# Editing a nanobody against a WYL domain-containing protein

The target was a WYL domain-containing protein from Bacillales.

Target sequence: MKYILRKHMEEKVPLEIIYLSEQGKITQRKIQVLEIYPGHIHAFCFLRQTKRTFKMNNILSARLIKAKYDQSG

Starting nanobody, numbered sequentially: QVQLQESGGGLVQAGGSLRLSCAASGSTSSILYIGWYRQAPGKEREQVAGITRNGHTIYADSVKGRFTISRDNDTVYLQMNSLKPEDTAVYYCAAYAVSRGGGLIIKEYWGQGTQVTVSS

In silico complex, binder last:
């Protein structure tokens, strides 16, 4: 997880995550990571248009948006 | 696709134990999270416990210390100890999988449910 967060911040590409809520709901979010702490991150959530805290263990999957689609034949 | 087979439900006296199993088959490598959920008559479905692909576990406050979720390959177990009448419900397992494509897409797969009845 920390590798992809670091790469997201260094390369300045959008990050897409799959996130698990405390109530067991699973959602897809596009975020911009602002700060990384042990166990959680602070990020701007584009869906909610606000800053949110995301628990690191609750981030189930992450993808750099441009890196996944930047394949040429 | 993912198929889920639940087993292990039944009738037990208060204070007793049951172990539920959820066997996943099909495209199981795409599963990110398997959870156990329960629904009693007249109540909303609620999460009981879940386990991520990396082994991180989550429990509802009402079951902490009594229930334990674990995984062995593609089978997830819920050990339920010190059962109470309020644990009576239909228990469902659900798998949440990522789909490949133009982005991260979540697919939900649900088992048929297994009845757990705890008598006083």
């Amino acid at each position: 997880m920390k590798y992809i967060l670091r790469k997201h911040m260094e390369e300045k590409v959008p990050l897409e995550i799959i996130y698990l809520s405390e109530q067991g709901k699973i959602t897809q979010r596009k975020i911009q990571v602002l700060e990384i702490y042990p166990g959680h991150i602070h990020a701007f959530c584009f869906l909610r248009q606000t800053k949110r805290t995301f628990k690191m263990n609750n981030i189930l999957s992450a993808r750099l948006i441009k890196a996944k689609y930047d394949q040429s034949g | 696709q993912v198929q889920l087979q639940e087993s292990g439900g039944g009738l037990v006296q208060a204070g007793g134990s049951l172990r539920l199993s959820c066997a996943a088959s099909g495209s199981t490598s795409s599963i990110l999270y398997i959870g156990w959920y329960r629904q009693a008559p007249g109540k909303e479905r609620e999460q009981v416990a879940g386990i991520t692909r990396n082994g991180h576990t989550i429990y509802a406050d009402s079951v902490k210390g009594r229930f334990t979720i674990s995984r062995d390959n593609d089978t997830v177990y819920l050990q339920m100890n010190s059962l109470k009448p309020e644990d009576t419900a239909v228990y469902y397992c659900a798998a949440y999988a990522v789909s490949r494509g133009g982005g991260l897409i979540i697919k939900e797969y649900w088992g048929q449910g297994t009845q757990v009845t705890v008598s006083s």

All structures and outcomes here were computed rather than measured, so real binding may differ.

## Design 1

The binder received three edits: Leu32 to Ile, Ile58 to Tyr and Gly101 to Trp. Leu32 had rested on target Ile18 and Leu60, Ile58 met target Leu20, and Gly101 grazed target Tyr69. Judged against the starting nanobody, the first baseline, the predicted hold was neither firmer nor looser, and the edits were dropped.

Ile32 kept both contacts, while Trp101 found no steady partner. Tyr58 traded target Leu20 for Gly24 and Gln23, hydrogen bonding to the latter's backbone, perhaps an even exchange.

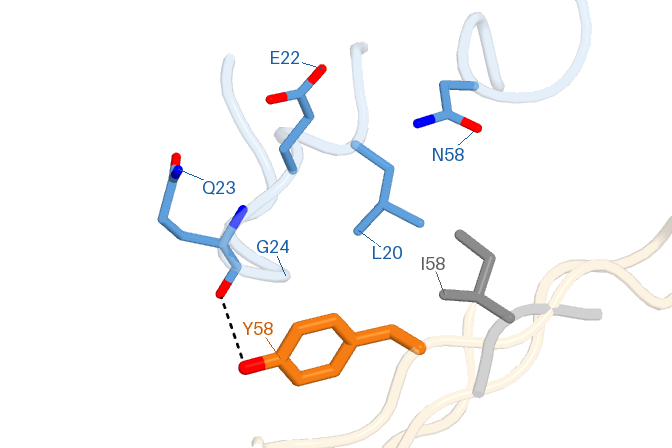
Ile58 to Tyr, with the old side chain gray, the new one orange, and target residues including Leu20, Gln23 and Gly24 blue. These views use one predicted model apiece and draw its polar contacts as dashes; the discussion ignores those that don't recur across predictions.

## Design 2

The edits were Tyr33 to Trp, Gly102 to Asp and Ile106 to Phe. Tyr33 had covered target Leu20 and Ile26, Gly102 brushed target Arg63, and Ile106 met target Ile18 and Ile26. The prediction flagged this design as probably far looser than the baseline.

The binder could not be placed reliably. Two enlarged side chains may have crowded target Ile26, but no contacts were available to check this.

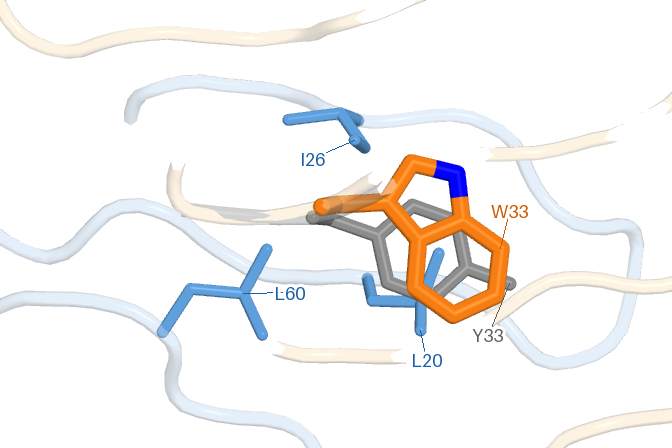
Tyr33 to Trp, with target Leu20, Ile26 and Leu60.

## Design 3

His56 to Val changed a CDR2 residue that had touched target Asn57 and hydrogen bonded to target Asn58. Predicted binding strength was higher than for the baseline, and this design replaced it.

Val56 kept the Asn57 contact without the hydrogen bond. Binder Ile58 gained target Gly24, and binder Val98 gained target Ile18. A compact nonpolar side chain may have let the surrounding interface settle more closely.

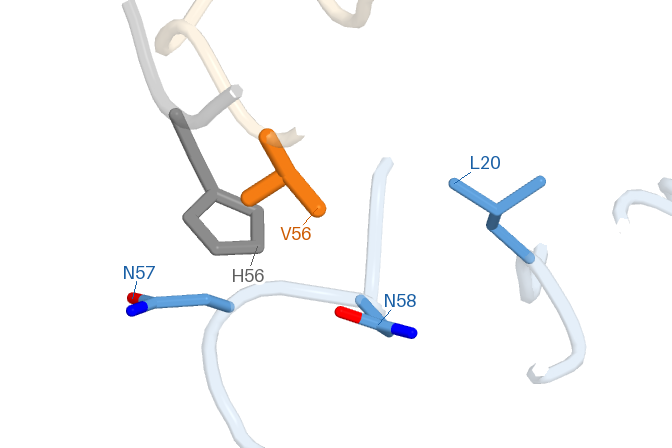
His56 to Val, with target Leu20, Asn57 and Asn58.

## Design 4

This design combined Tyr33 to Phe, Val56 to Phe and Ile105 to Met. Tyr33 had lain on target Leu20 and Ile26, Val56 met target Asn57, and Ile105 had no steady partner. After these edits, the binder was expected to hold on far more loosely than the baseline.

Both phenylalanines kept their predecessors' contacts and Met105 stayed unengaged, but the two contacts gained in design 3 disappeared. Bulk at position 56 was a plausible, though untested, cause.

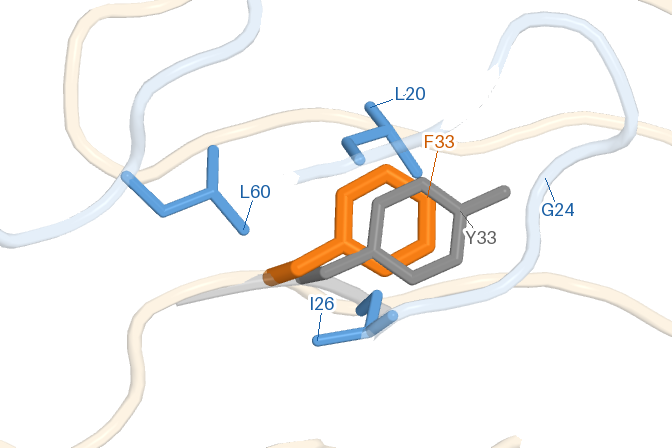
Tyr33 to Phe, with target Leu20, Gly24, Ile26 and Leu60.

## Design 5

Arg100 to Tyr altered a CDR3 residue with no lasting target contact. Against the baseline, the modelled hold was neither firmer nor looser, so the edit was set aside.

Tyr100 leaned on target Arg63. Aromatic rings often pair well with arginine, but here that apparently added little.

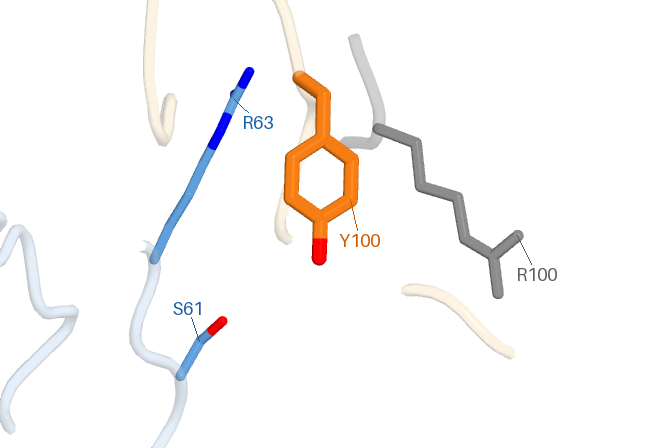
Arg100 to Tyr, with target Ser61 and Arg63.

## Design 6

Tyr33 to Thr replaced the ring that spanned target Leu20 and Ile26. The prediction marked this variant as probably much looser than the baseline.

Thr33 reached only Ile26. Binder Arg53 and Asn54 gained hydrogen bonds to the target backbone, but these seemingly could not replace a ring covering both hydrophobic residues.

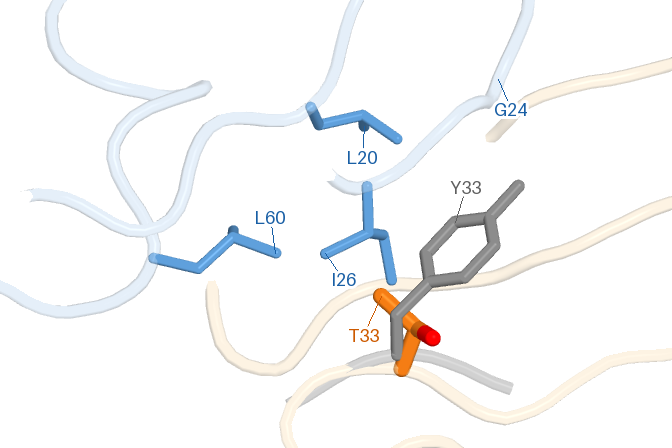
Tyr33 to Thr, with target Leu20 and Ile26.

## Design 7

The edits were Tyr33 to Glu, Val56 to Ile and Leu104 to Gln. Tyr33 had touched target Leu20 and Ile26, and Val56 target Asn57. Leu104 had nestled among target Glu16, Ile17, Ile18, Ser61, Ala62 and Arg63, its backbone hydrogen bonding to target Glu16 and Gln28. Computed binding strength was lower than for the baseline.

Glu33 lost Leu20, while Ile56 added target Leu20 and Asn58. Gln104 hydrogen bonded to Glu16 and Ser61 but packed less widely. The polar replacements probably sacrificed useful nonpolar burial.

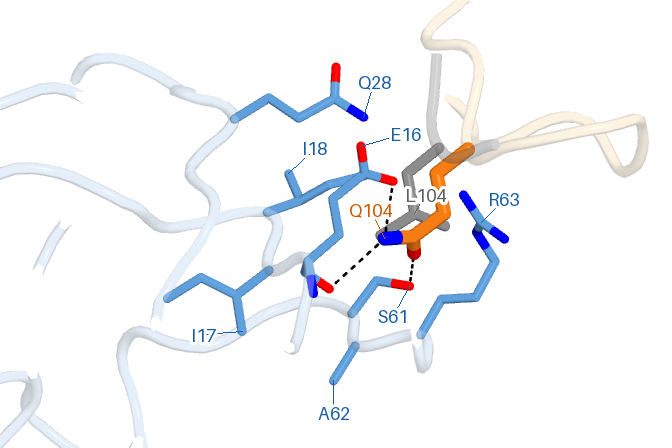
Leu104 to Gln, with target Glu16, Ile18, Ser61 and Arg63.

## Design 8

CDR3 received Gly102 to Arg, Leu104 to Val and Ile105 to Leu. The baseline's Gly102 backbone had hydrogen bonded to target Arg63, Leu104 filled the site just described, and Ile105 lacked a steady contact. After these edits, the binder was predicted to hold on far more loosely than the baseline.

Val104 retained only target Ile18 and Arg63, losing both backbone hydrogen bonds, and neither Arg102 nor Leu105 engaged steadily. Valine was probably too short, although losing the flexible glycine may also have mattered.

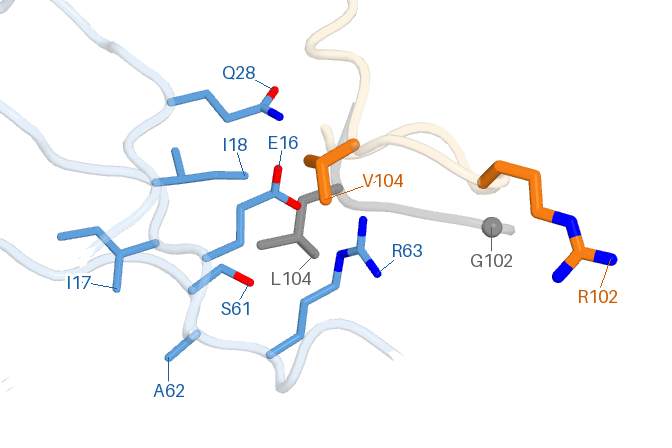
Leu104 to Val and Gly102 to Arg, with target Glu16, Ile18, Gln28 and Arg63.

## Design 9

This design joined Tyr33 to Phe, Leu104 to Met and Ile106 to Leu. Tyr33 had covered target Leu20 and Ile26, Leu104 bridged the target strands bearing Ile18 and Ser61, and Ile106 met target Ile18, Ile26 and Thr27. Judged against the baseline, the predicted hold was firmer, and all three edits were carried forward.

Phe33 kept both partners, suggesting that the hydroxyl was dispensable. Met104 kept most contacts, losing target Ala62 and the hydrogen bond to target Glu16. Leu106 lost Thr27, and binder Leu32 gained target Ser61. The nonpolar shapes may have fitted better, but the contacts did not explain the gain.

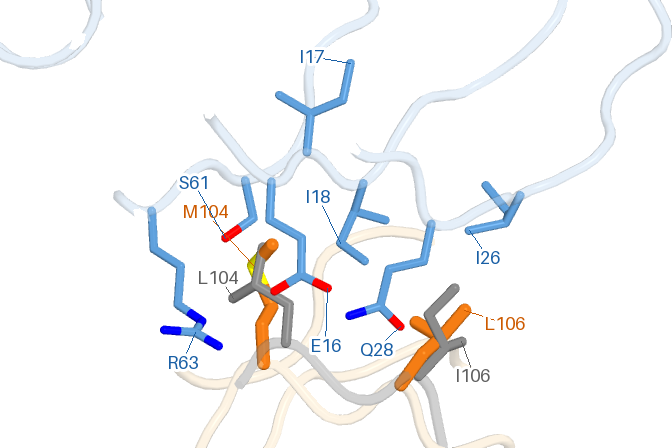
Leu104 to Met and Ile106 to Leu, with target Ile18, Ile26, Ser61 and Arg63.

## Design 10

The edits were Ile34 to Thr, Thr52 to Ser and Arg100 to Tyr. Of the old residues, only Thr52 had a steady partner, target Leu60. The prediction flagged this design as probably tighter than the baseline, which it replaced.

Ser52 kept Leu60, Thr34 stayed unengaged, and binder Val56 gained target Leu20. Tyr100 met target Arg63 and now also hydrogen bonded to target Ser61. Since Tyr100 alone had been neutral, the gain probably involved its companions or the changed baseline.

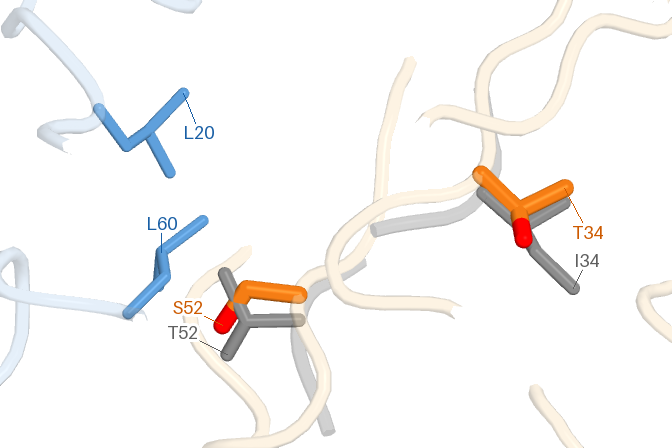
Thr52 to Ser and Ile34 to Thr, with target Leu20 and Leu60.

## Design 11

Arg53 to Tyr, Ile58 to Val and Tyr96 to Trp came together. Arg53 had grazed target Leu60, Ile58 touched target Leu20 and Gly24, and Tyr96 met target Ile26. Predicted binding strength seemed level with the baseline, which was retained.

Tyr53 lay against Leu60 and hydrogen bonded to its backbone, Val58 lost Leu20, and Trp96 kept Ile26. Gain and loss may have cancelled.

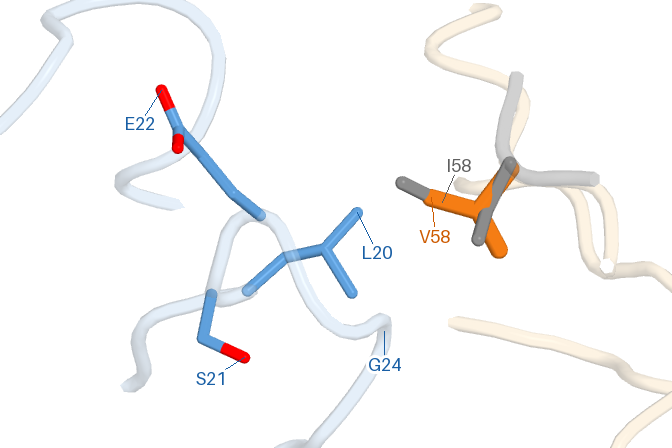
Ile58 to Val, with target Leu20 and Gly24.

## Design 12

The edits were Leu32 to Met, Tyr96 to Phe and Gly103 to Thr. Leu32 had contacted target Ile18, Leu60 and Ser61, Tyr96 met target Ile26, and Gly103 skimmed target Arg63. Afterward, the binder was expected to hold on more loosely than the baseline.

Met32 kept only Leu60, while Phe96 kept Ile26. Thr103 hydrogen bonded to target Glu16, but binder Met104 lost its backbone bond to target Gln28. Reduced packing at 32 or a shifted CDR3 could have been responsible.

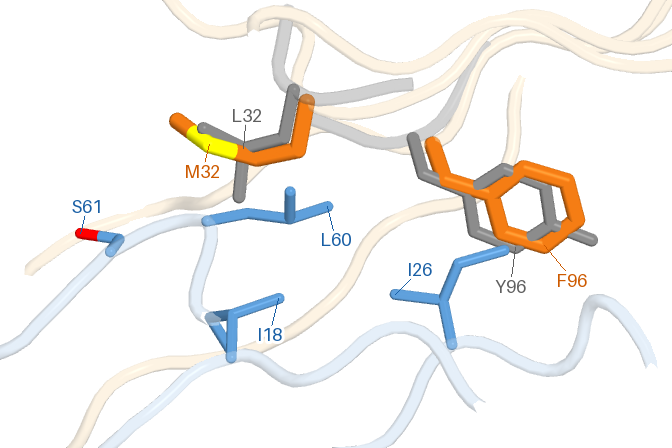
Leu32 to Met and Tyr96 to Phe, with target Ile18, Ile26, Leu60 and Ser61.

## Design 13

Tyr96 to Trp, now alone, enlarged a ring resting on target Ile26. Against the baseline, the computed hold was neither firmer nor looser, and tyrosine stayed.

Trp96 touched the same residue, so its extra surface apparently went unused.

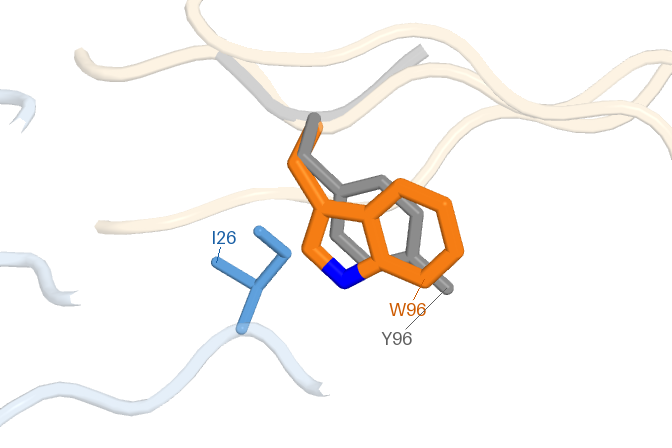
Tyr96 to Trp, with target Ile26.

## Design 14

This design combined Leu32 to Phe, Arg53 to Tyr and Asn54 to Lys. Leu32 had sat against target Ile18, Leu60 and Ser61, Arg53 brushed Leu60, and Asn54 hydrogen bonded to the backbone of target Asn57. The prediction marked it as probably far looser than the baseline.

No dependable complex emerged. Tyr53 had been tolerated in design 11, so suspicion fell on crowding at 32 or replacing Asn54.

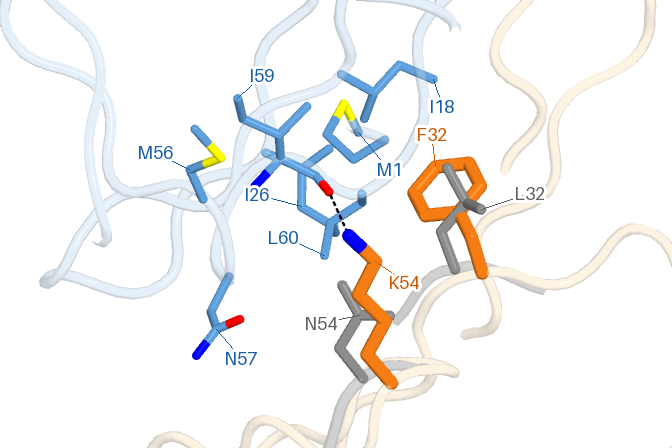
Leu32 to Phe and Asn54 to Lys, with target Ile18, Asn57 and Leu60.

## Design 15

The edits were Leu32 to Arg, Ser52 to Asn and Gly103 to Lys. Leu32 had touched target Ile18, Leu60 and Ser61, Ser52 shared Leu60, and Gly103 grazed target Arg63. Predicted binding strength was far lower than for the baseline.

The binder's placement was too uncertain to read contacts. Positive charge against hydrophobic Ile18 and Leu60, or beside Arg63, may have been costly.

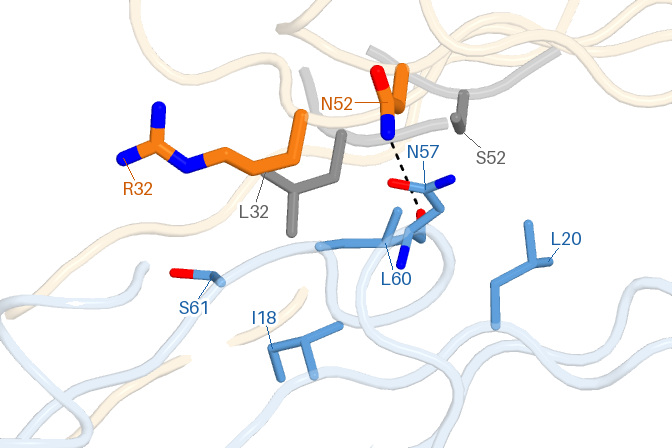
Leu32 to Arg and Ser52 to Asn, with target Ile18, Leu20 and Leu60.

## Design 16

The binder received Val56 to Ser, Tyr100 to Phe and Gly103 to Val. Val56 had met target Leu20 and Asn57. Tyr100 had hydrogen bonded to target Ser61 and leaned on target Arg63, which Gly103 brushed. After these edits, the modelled binder held on more loosely than the baseline.

Ser56 made only glancing contacts, Phe100 lost the hydrogen bond, and Val103 still just brushed Arg63. Binder Met104 also lost target Ile17. Any of these losses could have contributed.

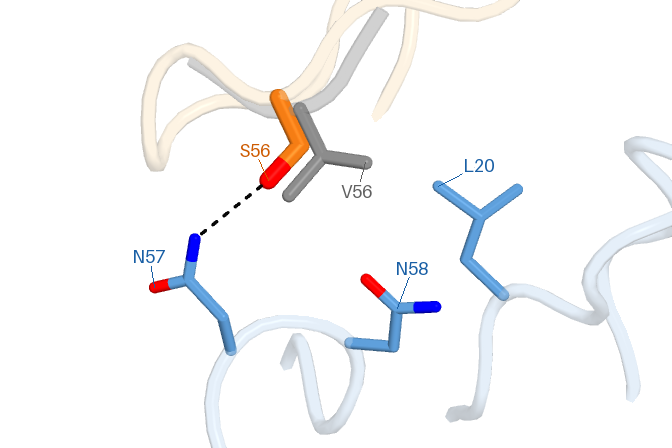
Val56 to Ser, with target Leu20, Asn57 and Asn58.

## Design 17

The edits were Ser52 to Phe, Ile58 to Gln and Leu106 to Pro. Ser52 had touched target Leu60, Ile58 target Leu20 and Gly24, and Leu106 target Ile18 and Ile26. Judged against the baseline, the predicted hold was far looser.

Phe52 added target Leu20, Asn57 and Asn58, Gln58 scarcely engaged, and Pro106 kept both partners. However, binder Leu32 lost target Ile18 and Ser61, and binder Phe33 lost target Ile26. The new ring may have wedged these central contacts apart, though proline could also have distorted CDR3.

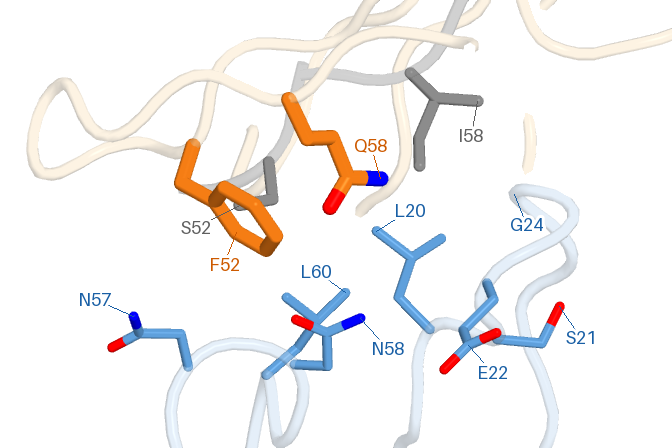
Ser52 to Phe and Ile58 to Gln, with target Leu20, Gly24, Asn57 and Leu60.

## What the target wants from a binder

Design 10 was the best overall, predicted to bind far better than the start. It carried Tyr33 to Phe, Ile34 to Thr, Thr52 to Ser, His56 to Val, Arg100 to Tyr, Leu104 to Met and Ile106 to Leu.

Final sequence: QVQLQESGGGLVQAGGSLRLSCAASGSTSSILFTGWYRQAPGKEREQVAGISRNGVTIYADSVKGRFTISRDNDTVYLQMNSLKPEDTAVYYCAAYAVSYGGGMILKEYWGQGTQVTVSS

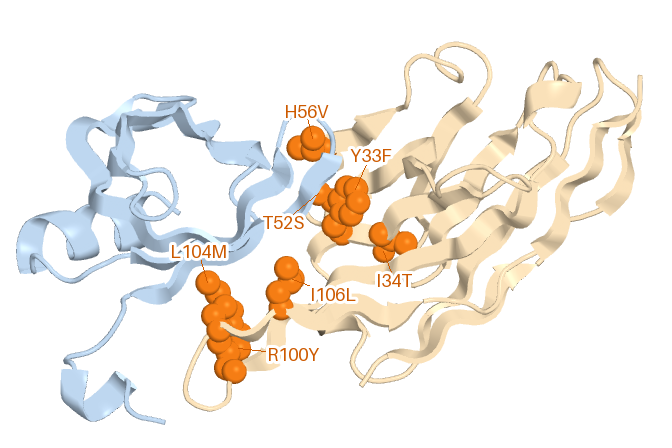
The final complex, with the target pale blue, the binder pale orange and side chains differing from the start as orange spheres.

The predictions favored nonpolar coverage of target Ile18, Leu20, Ile26 and Leu60. On the binder, that meant leucine or isoleucine at 32 and 106, phenylalanine or tyrosine at 33, an aromatic ring at 96, and methionine or leucine reaching across the strands at 104. Around this core they favored a small residue at 52 and valine at 56, with Tyr100 possibly helping at target Ser61 and Arg63.

The clearest change to avoid was removing the ring at 33. Combined edits also argued, less directly, against bulk at 32, 52 or 56, charge at 32, and a short or polar residue at 104. Added hydrogen bonds generally did not rescue predicted binding once central hydrophobic packing was lost.